Side-chain swaps in a nanobody against a DUF3088 protein

The target was a DUF3088 domain-containing protein from Sphingomonadaceae.

Target sequence: MKDTLFLMRPGFFNAGLGPFYCGDSAPVEGMLSFFPQLRETIDVVYVDFERPRLPIVALVGEAHQSVPVLVLAEGRTAPPGFAARTFTERTFIDDQADIRQYLSVLCDLPTAG

Starting nanobody, numbered sequentially along the chain: DVQLVESGGGLVQPGGSLRLSCAASGDTSRIDILGWYRQAPGKQRELVATIWSNGRLLYADSVKGRFTISRDNAKNTVYLQMNSLRPEDTAVYYCNALFLGGSDPDGNYWGQGTLVTVSS

Co-folded model of the target and the binder:
């Protein structure tokens, strides 16, 4: 079982304005670009802007649909110091900086400076 | 959360002027775009004007040259100065705050609206 990283597909519109990319997803996309081996270690899933974001809802419920979000594999918990949350025994991290730091630890990668 | 309160709507004659205000309160530090939208009876809500955090402005073609959007950062307030009003400007005007990169609730907050009626 792999952790699942949800990112926002770029080119979306919001309130009739656009096209946009997700500013919070961009640093995490950058990490995937720097360390492409991450795509072999975690599952990366792109969602559309429109709600409901069903792949996320299926794991952590309707109340936690923000992007980016890293949903940890079943039974895995985050180390202390991450802003991790839990829904129905699934742990997730929904802050882009905490996601990046978690991935650095998980995959023994350089830390953001 | 962000709360938006519009004021300044009312009845005005064609050719007249009106100034709308929208006061933002709550967690306002991350608002990227403030804007005015309007909805006439039986029509979809449409963009009127936006002001971006970098100072950029966008106007609907139908209001260019007549309407001016502005903001007062110290008061967290956005204004819409409406001049040379026409009957087709009659609508409920809504204030919108947009948080780019945010996804809950889609990064959008809406006010309750203020009615503008342009009638002789």
């Amino acid at each position: 079982m792999k952790d699942t990283l949800f990112l926002m597909r770029p080119g979306f519109f919001n309130a009739g304005l656009g096209p946009f990319y997700c500013g919070d997803s961009a640093p995490v996309e950058g990490m995937l670009s720097f360390f492409p081996q991450l795509r072999e270690t975690i599952d990366v899933v792109y969602v559309d802007f429109e709600r409901p974001r069903l792949p996320i809802v299926a794991l952590v419920g309707e109340a936690h649909q923000s992007v980016p979000v890293l949903v940890l594999a079943e039974g895995r918990t985050a180390p202390p110091g991450f802003a991790a949350r839990t829904f129905t025994e699934r742990t997730f991290i929904d802050d882009q900086a905490d996601i990046r730091q978690y991935l650095s630890v998980l995959c023994d990668l350089p830390t953001a400076g | 959360d962000v709360q938006l309160v519009e004021s300044g709507g009312g009845l005005v004659q064609p050719g007249g002027s009106l100034r709308l205000s929208c006061a933002a309160s709550g967690d306002t530090s991350r608002i990227d775009i403030l804007g005015w939208y309007r909805q006439a009876p039986g029509k979809q809500r449409e963009l009127v004007a936006t002001i971006w955090s970098n100072g950029r402005l966008l106007y609907a073609d139908s209001v260019k040259g007549r309407f001016t959007i502005s903001r007062d950062n110290a008061k967290n307030t956005v204004y819409l100065q409406m001049n040379s009003l026409r009957p087709e400007d009659t609508a409920v005007y809504y204030c919108n705050a947009l948080f780019l990169g945010g996804s809950d609730p889609d990064g959008n907050y809406w006010g309750q609206g203020t009615l503008v009626t342009v009638s002789s």

Every effect reported here was computed from a predicted structure of the complex, and nothing was measured.

The first candidate made two swaps in the binder's CDR3, S103P and D104E, and the modelled interface improved. The starting design could not be placed reliably on the target, whereas this one could. Neither new residue held a consistent contact, so direct interactions did not explain the gain, though proline may have helped by stiffening the loop. This candidate became the incumbent, the design to build on and compare against.

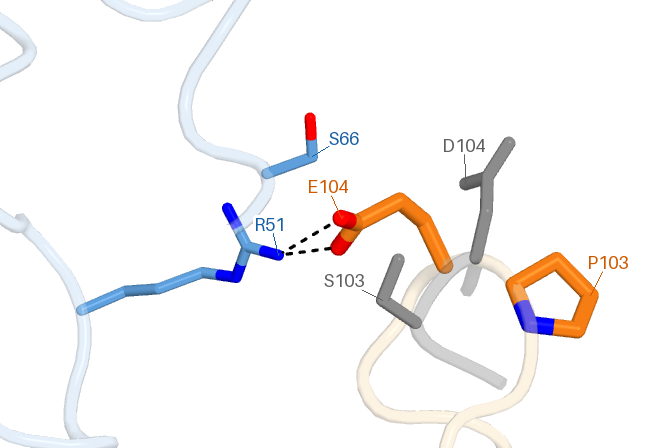
S103P and D104E near target R51 and S66, with the old binder laid onto the new pose, old side chains in gray, new ones in orange and target residues in blue. Throughout, dashed lines are the polar contacts of just the one model drawn; the text follows the consensus of the predictions, so the two can differ.

Next came T50S in CDR2 with E104G and N108S in CDR3, and the predicted effect was negative. Binder T50 had rested against target L17, and binder N108 had hydrogen-bonded to target N14, while binder E104 had no regular partner. With three smaller side chains, the binding orientation became uncertain again. No single swap could be blamed, and the incumbent stayed.

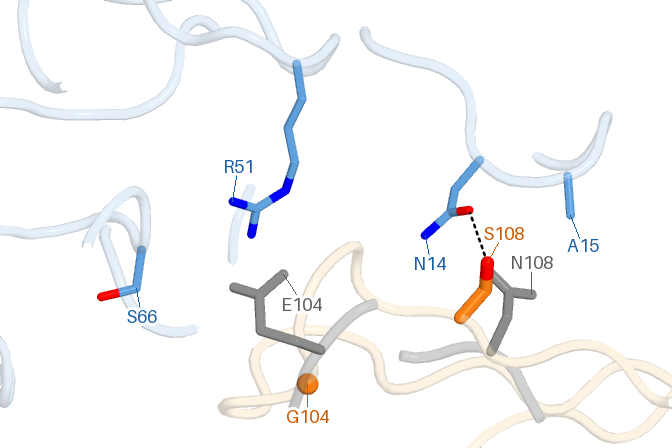
N108S and E104G, with target N14, A15, R51 and S66.

F99D, G102N and D106E, all in CDR3, were together predicted to strengthen binding. Binder D106 had formed salt bridges with target R51 and R53, lain against F49 and hydrogen-bonded through its backbone to N14. Its replacement kept none of this. Binder position 99 stayed out of contact, and N102 only grazed target D24. The gains lay elsewhere: binder R30 formed a salt bridge with target D24, binder G101 made a backbone-to-backbone hydrogen bond with that same residue, and binder P103 reached target M8. The loop appeared to have settled differently, and all three swaps were carried forward.

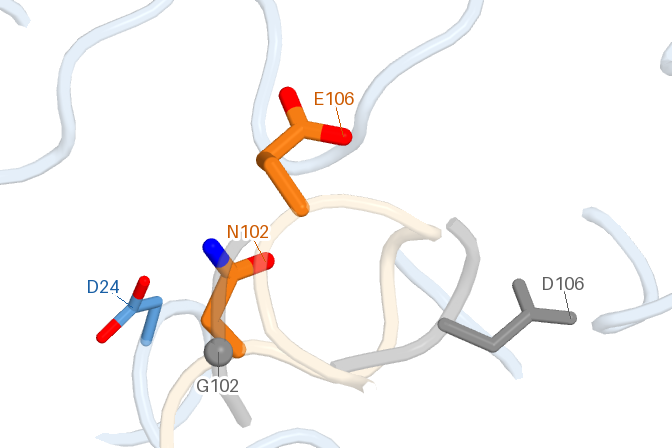
D106E and G102N with target D24, the old binder laid onto the new pose.

The single swap P103A was computed to be favorable. The proline had sat against a hydrophobic cluster of target M8, F12, C22 and F49. Alanine kept all but M8, and its backbone hydrogen-bonded to target R53. Nearby, the backbones of binder E104 and G107 gained hydrogen bonds to target N14, and binder P105 met target F49. In exchange, binder E104 left target S66 and V67, and binder L47 left target L17. The smaller residue probably let the neighboring stretch of CDR3 shift toward target N14. This became the incumbent.

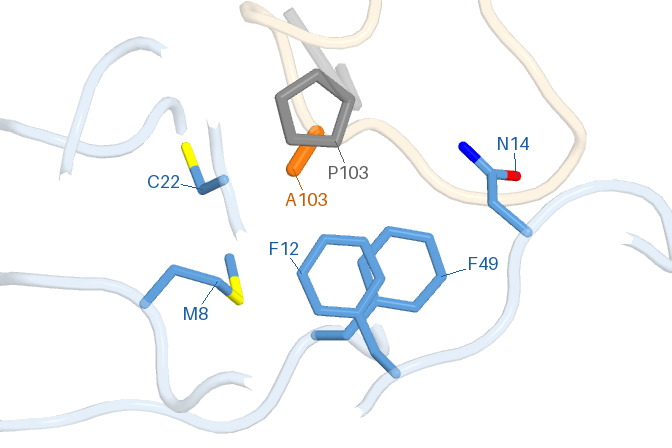
P103A among target M8, F12, N14, C22 and F49.

With L98P and L100M in CDR3, the modelled interface deteriorated sharply. Binder L98 had packed against target A15, but proline only brushed target L17. Methionine preserved the backbone hydrogen bond from binder position 100 to target G23 while losing leucine's contact with target F20. Farther along, binder A103 lost target F49 and binder G107 lost target N14. Giving up two hydrophobic contacts was a plausible cause, and proline may also have distorted the base of the loop. Neither swap was kept.

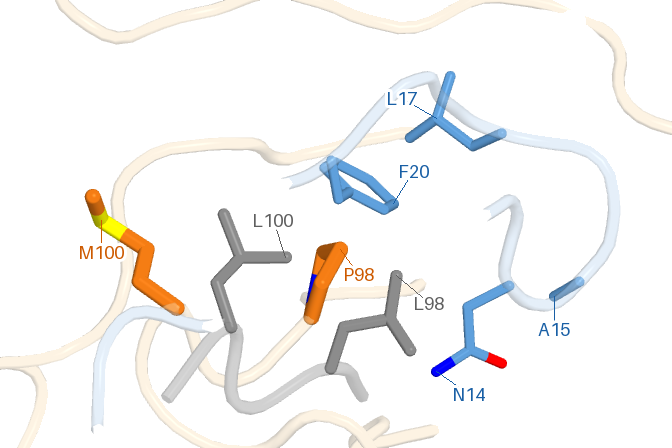
L100M and L98P, with target N14, A15, L17 and F20.

Pairing R30Y in CDR1 with G101N in CDR3 was predicted to diminish binding greatly. Uncharged tyrosine could not replace arginine's salt bridge to target D24 and found no other lasting contact. Asparagine retained the backbone bond to target D24 and added packing against G23, but binder E104 lost its bond to target N14 and binder P105 left target F49. Either the missing charge pair or a displaced loop could have been responsible, and the incumbent remained.

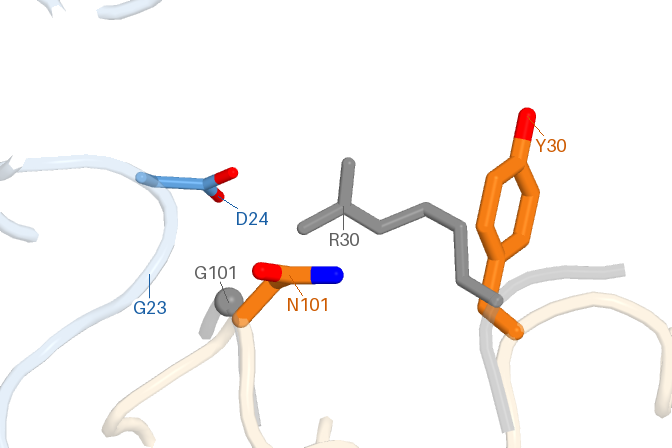
G101N and R30Y beside target G23 and D24.

E104W and P105Y put two aromatic residues into CDR3, and the predicted effect was strongly negative. Binder E104 had formed salt bridges with target R51 and R53 and a backbone hydrogen bond to N14, whereas tryptophan merely skimmed target R51 and S66. Tyrosine kept proline's contact with target R51 but not F49. New packing of binder W52 and L98 against target F20 did not compensate, suggesting that the two arginines were better served by a negative charge than by bulk. The candidate was dropped.

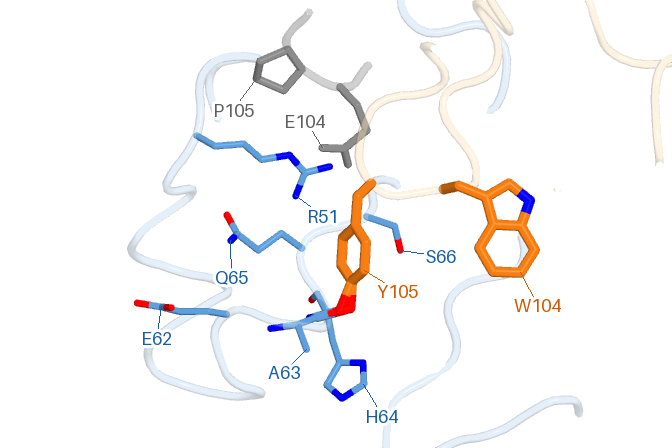
E104W and P105Y with target R51 and E62 through S66, the old binder laid onto the new pose.

The combination of R30E, A103P and P105V was computed to be highly unfavorable. Reversing the charge at binder position 30 removed the salt bridge to target D24. Valine at 105 gave up packing against target F49 and R51 for a glancing contact with N14, and binder E104 lost its bond to that asparagine. Proline at 103 retained alanine's contacts and added target M8, which made the other two swaps the likelier causes. The incumbent was unchanged.

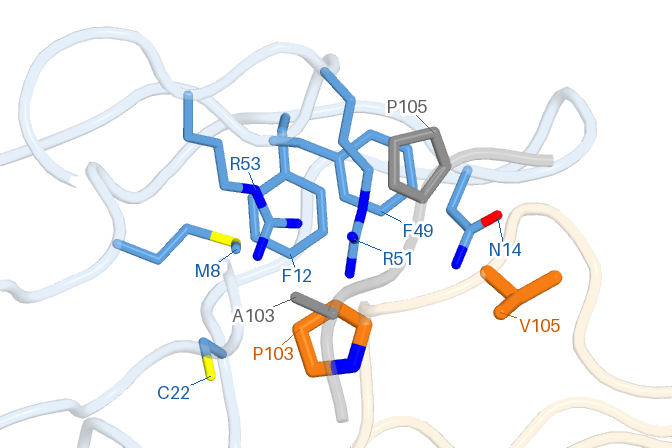
A103P and P105V, with target M8, F12, N14, C22, F49, R51 and R53.

I33Y in CDR1 and N96W in CDR3 were predicted to weaken binding severely. Binder I33 had lain against target L17, and binder N96 had just reached target A15. After the swaps, the nanobody had no dependable placement. The large rings may not have fitted where this target loop met the binder, and both were discarded.

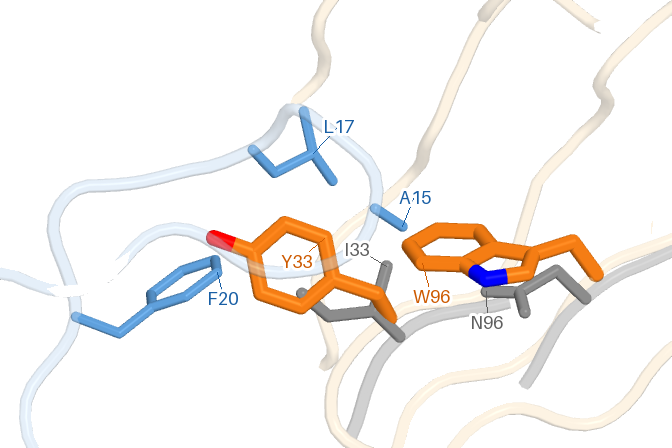
I33Y and N96W near target A15, L17 and F20.

When W52Y in CDR2 was combined with G107H in CDR3, the modelled interface deteriorated markedly. The tryptophan's light contact with target F20 disappeared, as did the glycine's backbone hydrogen bond to target N14. Losses extended through binder A103, E104 and P105, which gave up contacts with target R53, N14 and F49, respectively. Glycine may have allowed a turn that histidine could not easily adopt, although the pair did not isolate that effect. The incumbent held.

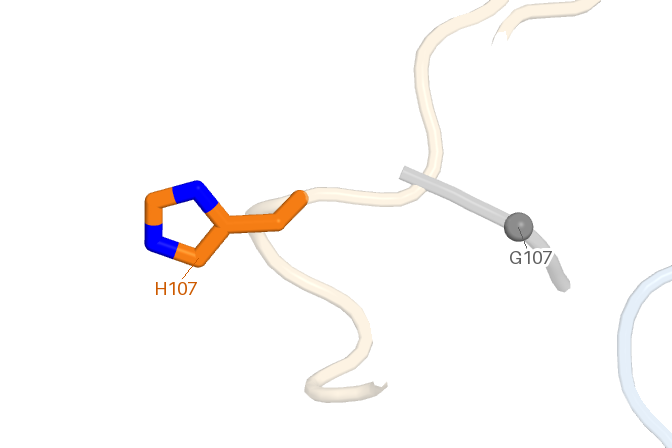
G107H, with the old binder laid onto the new pose and no target residue close enough to draw.

Two CDR3 glycines were replaced in G101P and G107D, with a strongly negative predicted effect. Proline, which has no backbone NH, lost the bond to target D24 and instead bonded to and packed against G23. Binder L100 lost its own bond to target G23, and binder R30 lost its salt bridge. Aspartate at 107, like histidine before it, failed to hold target N14. Both sites seemed to depend on backbone geometry, and the glycines were retained.

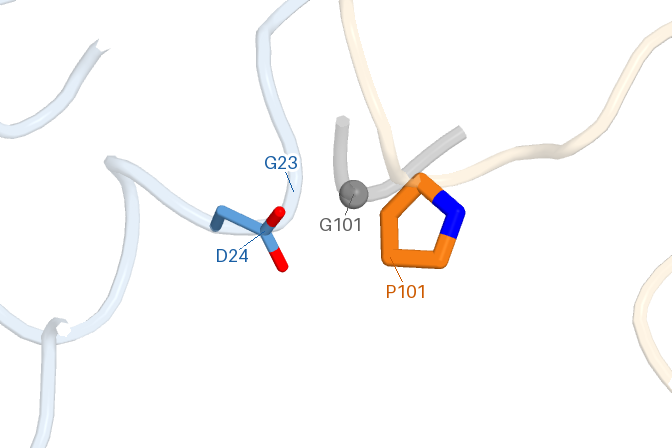
G101P beside target G23 and D24.

On its own, L100V was predicted to diminish binding. Valine still packed against target F20, but the backbone bond to target G23 passed from binder position 100 to G101. Binder L98 moved from target A15 to N14 and F20, and binder G107 lost its bond to target N14. The shorter, beta-branched side chain apparently reached the aromatic ring only at the cost of shifting the loop, so leucine stayed.

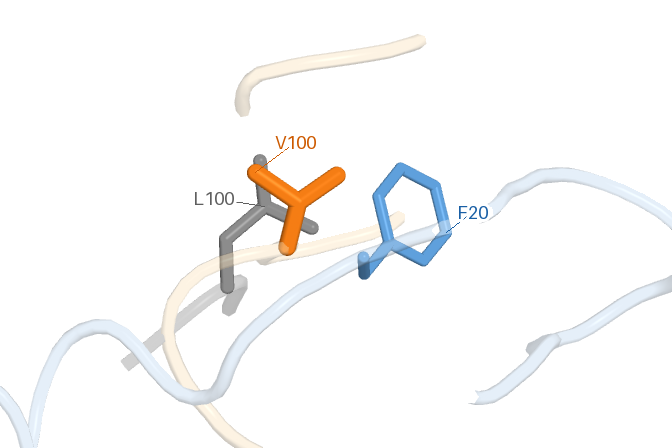
L100V next to target F20.

A103S with E104D was computed to be unfavorable. Serine kept the contacts with target C22 and R53 and hydrogen-bonded to the backbone of V67, but lost F12 and F49. Aspartate preserved both salt bridges, yet lost the backbone bond to target N14 and lay against S66. Binder P105 also left target F49. A hydroxyl may have suited the hydrophobic cluster poorly, and conserving the charge at 104 was not enough to preserve the interface. Neither swap was adopted.

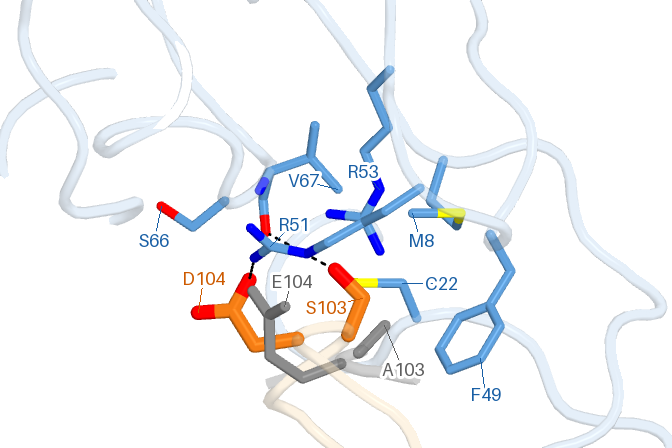
A103S and E104D, with target M8, C22, F49, R51, R53, S66 and V67.

A candidate carrying R30W, G101P and P105I was predicted to weaken binding greatly. The original residues had supplied the salt bridge and backbone bond to target D24, along with packing against target F49 and R51. Without them, no reliable arrangement of the complex emerged, so the new contacts could not be read. Disturbing several anchors at once was the likely reason, and the incumbent stood.

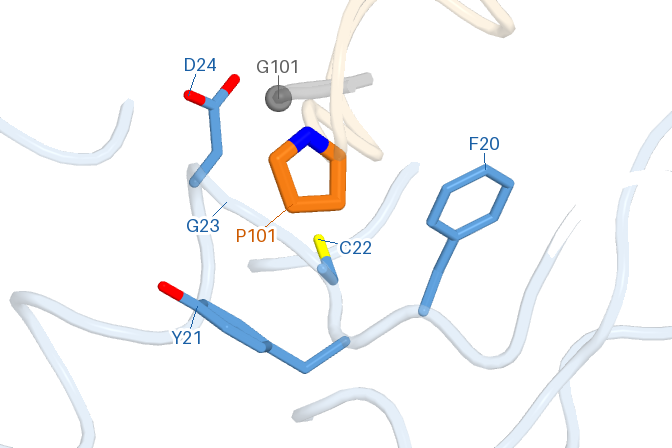
G101P with target F20, Y21, C22, G23 and D24, the variant laid onto the earlier design's pose.

For L100A alone, the predicted effect was strongly negative. Alanine made only faint contact with target F20 and Y21, and the bond to target G23 again passed to binder G101. Binder L98, A103 and G107 lost target A15, F49 and N14, respectively. Taken with the milder loss for valine, this suggested that leucine's reach and shape both covered target F20 and held the loop in position. The swap was rejected.

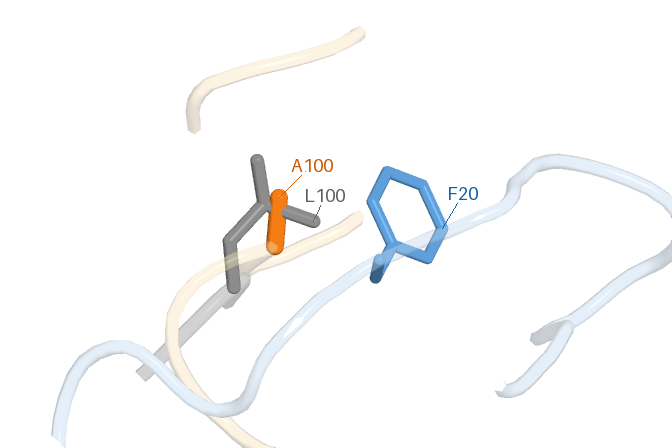
L100A next to target F20.

I33V in CDR1 and A103V in CDR3 made the modelled interface deteriorate steeply. One carbon shorter than isoleucine, binder V33 scarcely reached target L17. Binder V103 kept alanine's contacts and added target M8, but binder R30 lost its salt bridge to target D24 and binder L100 its bond to target G23. Thinner packing at 33 or a loop displaced by branching at 103 could each have contributed. The incumbent was kept.

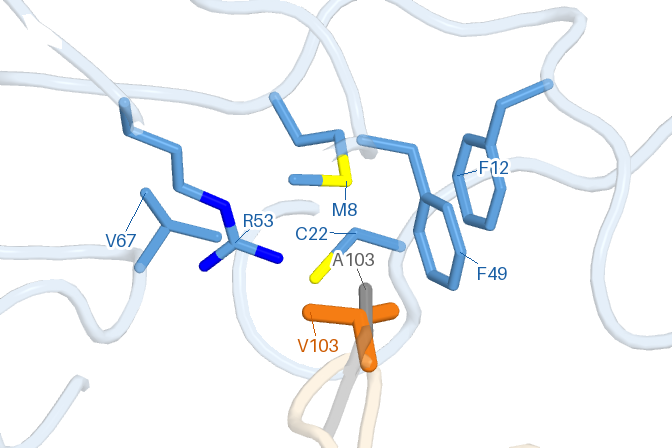
A103V among target M8, F12, C22, F49, R53 and V67.

L98I and A103P, both in CDR3, were predicted to boost binding. Isoleucine traded leucine's packing against target A15 for light contacts with A15 and L17. Proline regained target M8 while keeping F12, C22, F49 and the backbone bond to R53, and binder W52 settled against target F20. This candidate differed only by L98I from the earlier proline design that P103A had surpassed, so isoleucine was computed to be favorable in that setting. Its own sparse contacts did not explain why, and it may have acted by adjusting its neighbors. Both swaps were kept.

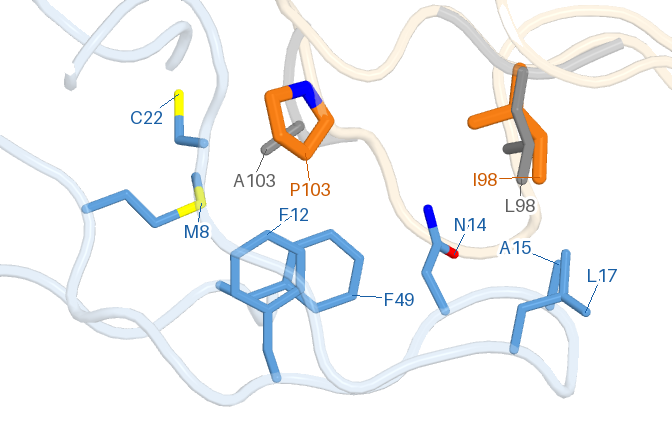
A103P and L98I, with target M8, F12, N14, A15, L17, C22 and F49.

That candidate was the best overall, with a confidently modelled interface and far better predicted binding than the starting design. It differed from the start by L98I, F99D, G102N, S103P, D104E and D106E.

Final sequence: DVQLVESGGGLVQPGGSLRLSCAASGDTSRIDILGWYRQAPGKQRELVATIWSNGRLLYADSVKGRFTISRDNAKNTVYLQMNSLRPEDTAVYYCNAIDLGNPEPEGNYWGQGTLVTVSS

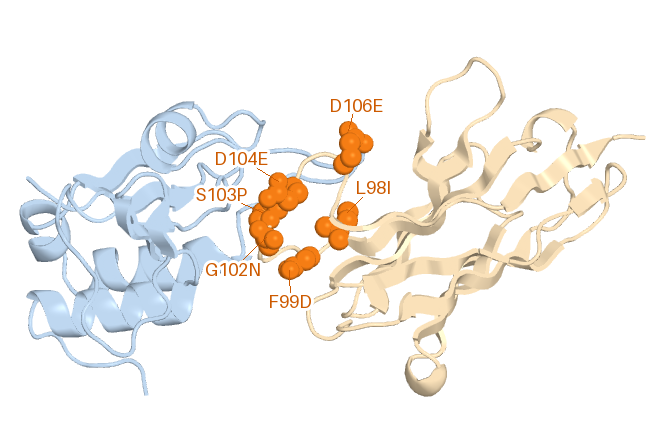
The whole final complex, with the target in pale blue, the binder in pale orange and side chains that differ from the start as orange spheres.

Against this target, the predictions favored an interface carried mainly by binder residues 100 to 107. Leucine was preferred at 100, covering target F20 and bonding through its backbone to G23. Binder position 103 called for a compact nonpolar residue, proline or alanine, against target F12, C22 and F49, with the best design pairing proline there with isoleucine at 98. Glutamate at binder 104 matched target R51 and R53, and proline at binder 105 lay against target F49 and R51. Backbone hydrogen bonds linked binder G101 to target D24, and binder E104, E106 and G107 to target N14.

Outside CDR3, the predictions favored arginine at binder 30 opposite target D24, and close packing of binder I33, T50 and L58 around target L17. Binder W52 met target F20, while the binder's framework residue Y37 packed against target A15 and hydrogen-bonded to its backbone.

The clearest change to avoid, by these predictions, was shortening binder L100. Candidates also fared poorly when they removed the binder's positive charge at 30, replaced G101, P105 or G107, or put large aromatic residues at 33, 96 or 104, although those swaps were only tried alongside others. An added local contact often came with losses elsewhere, so the predictions favored side chains that left the whole loop's packing and backbone hydrogen bonds intact.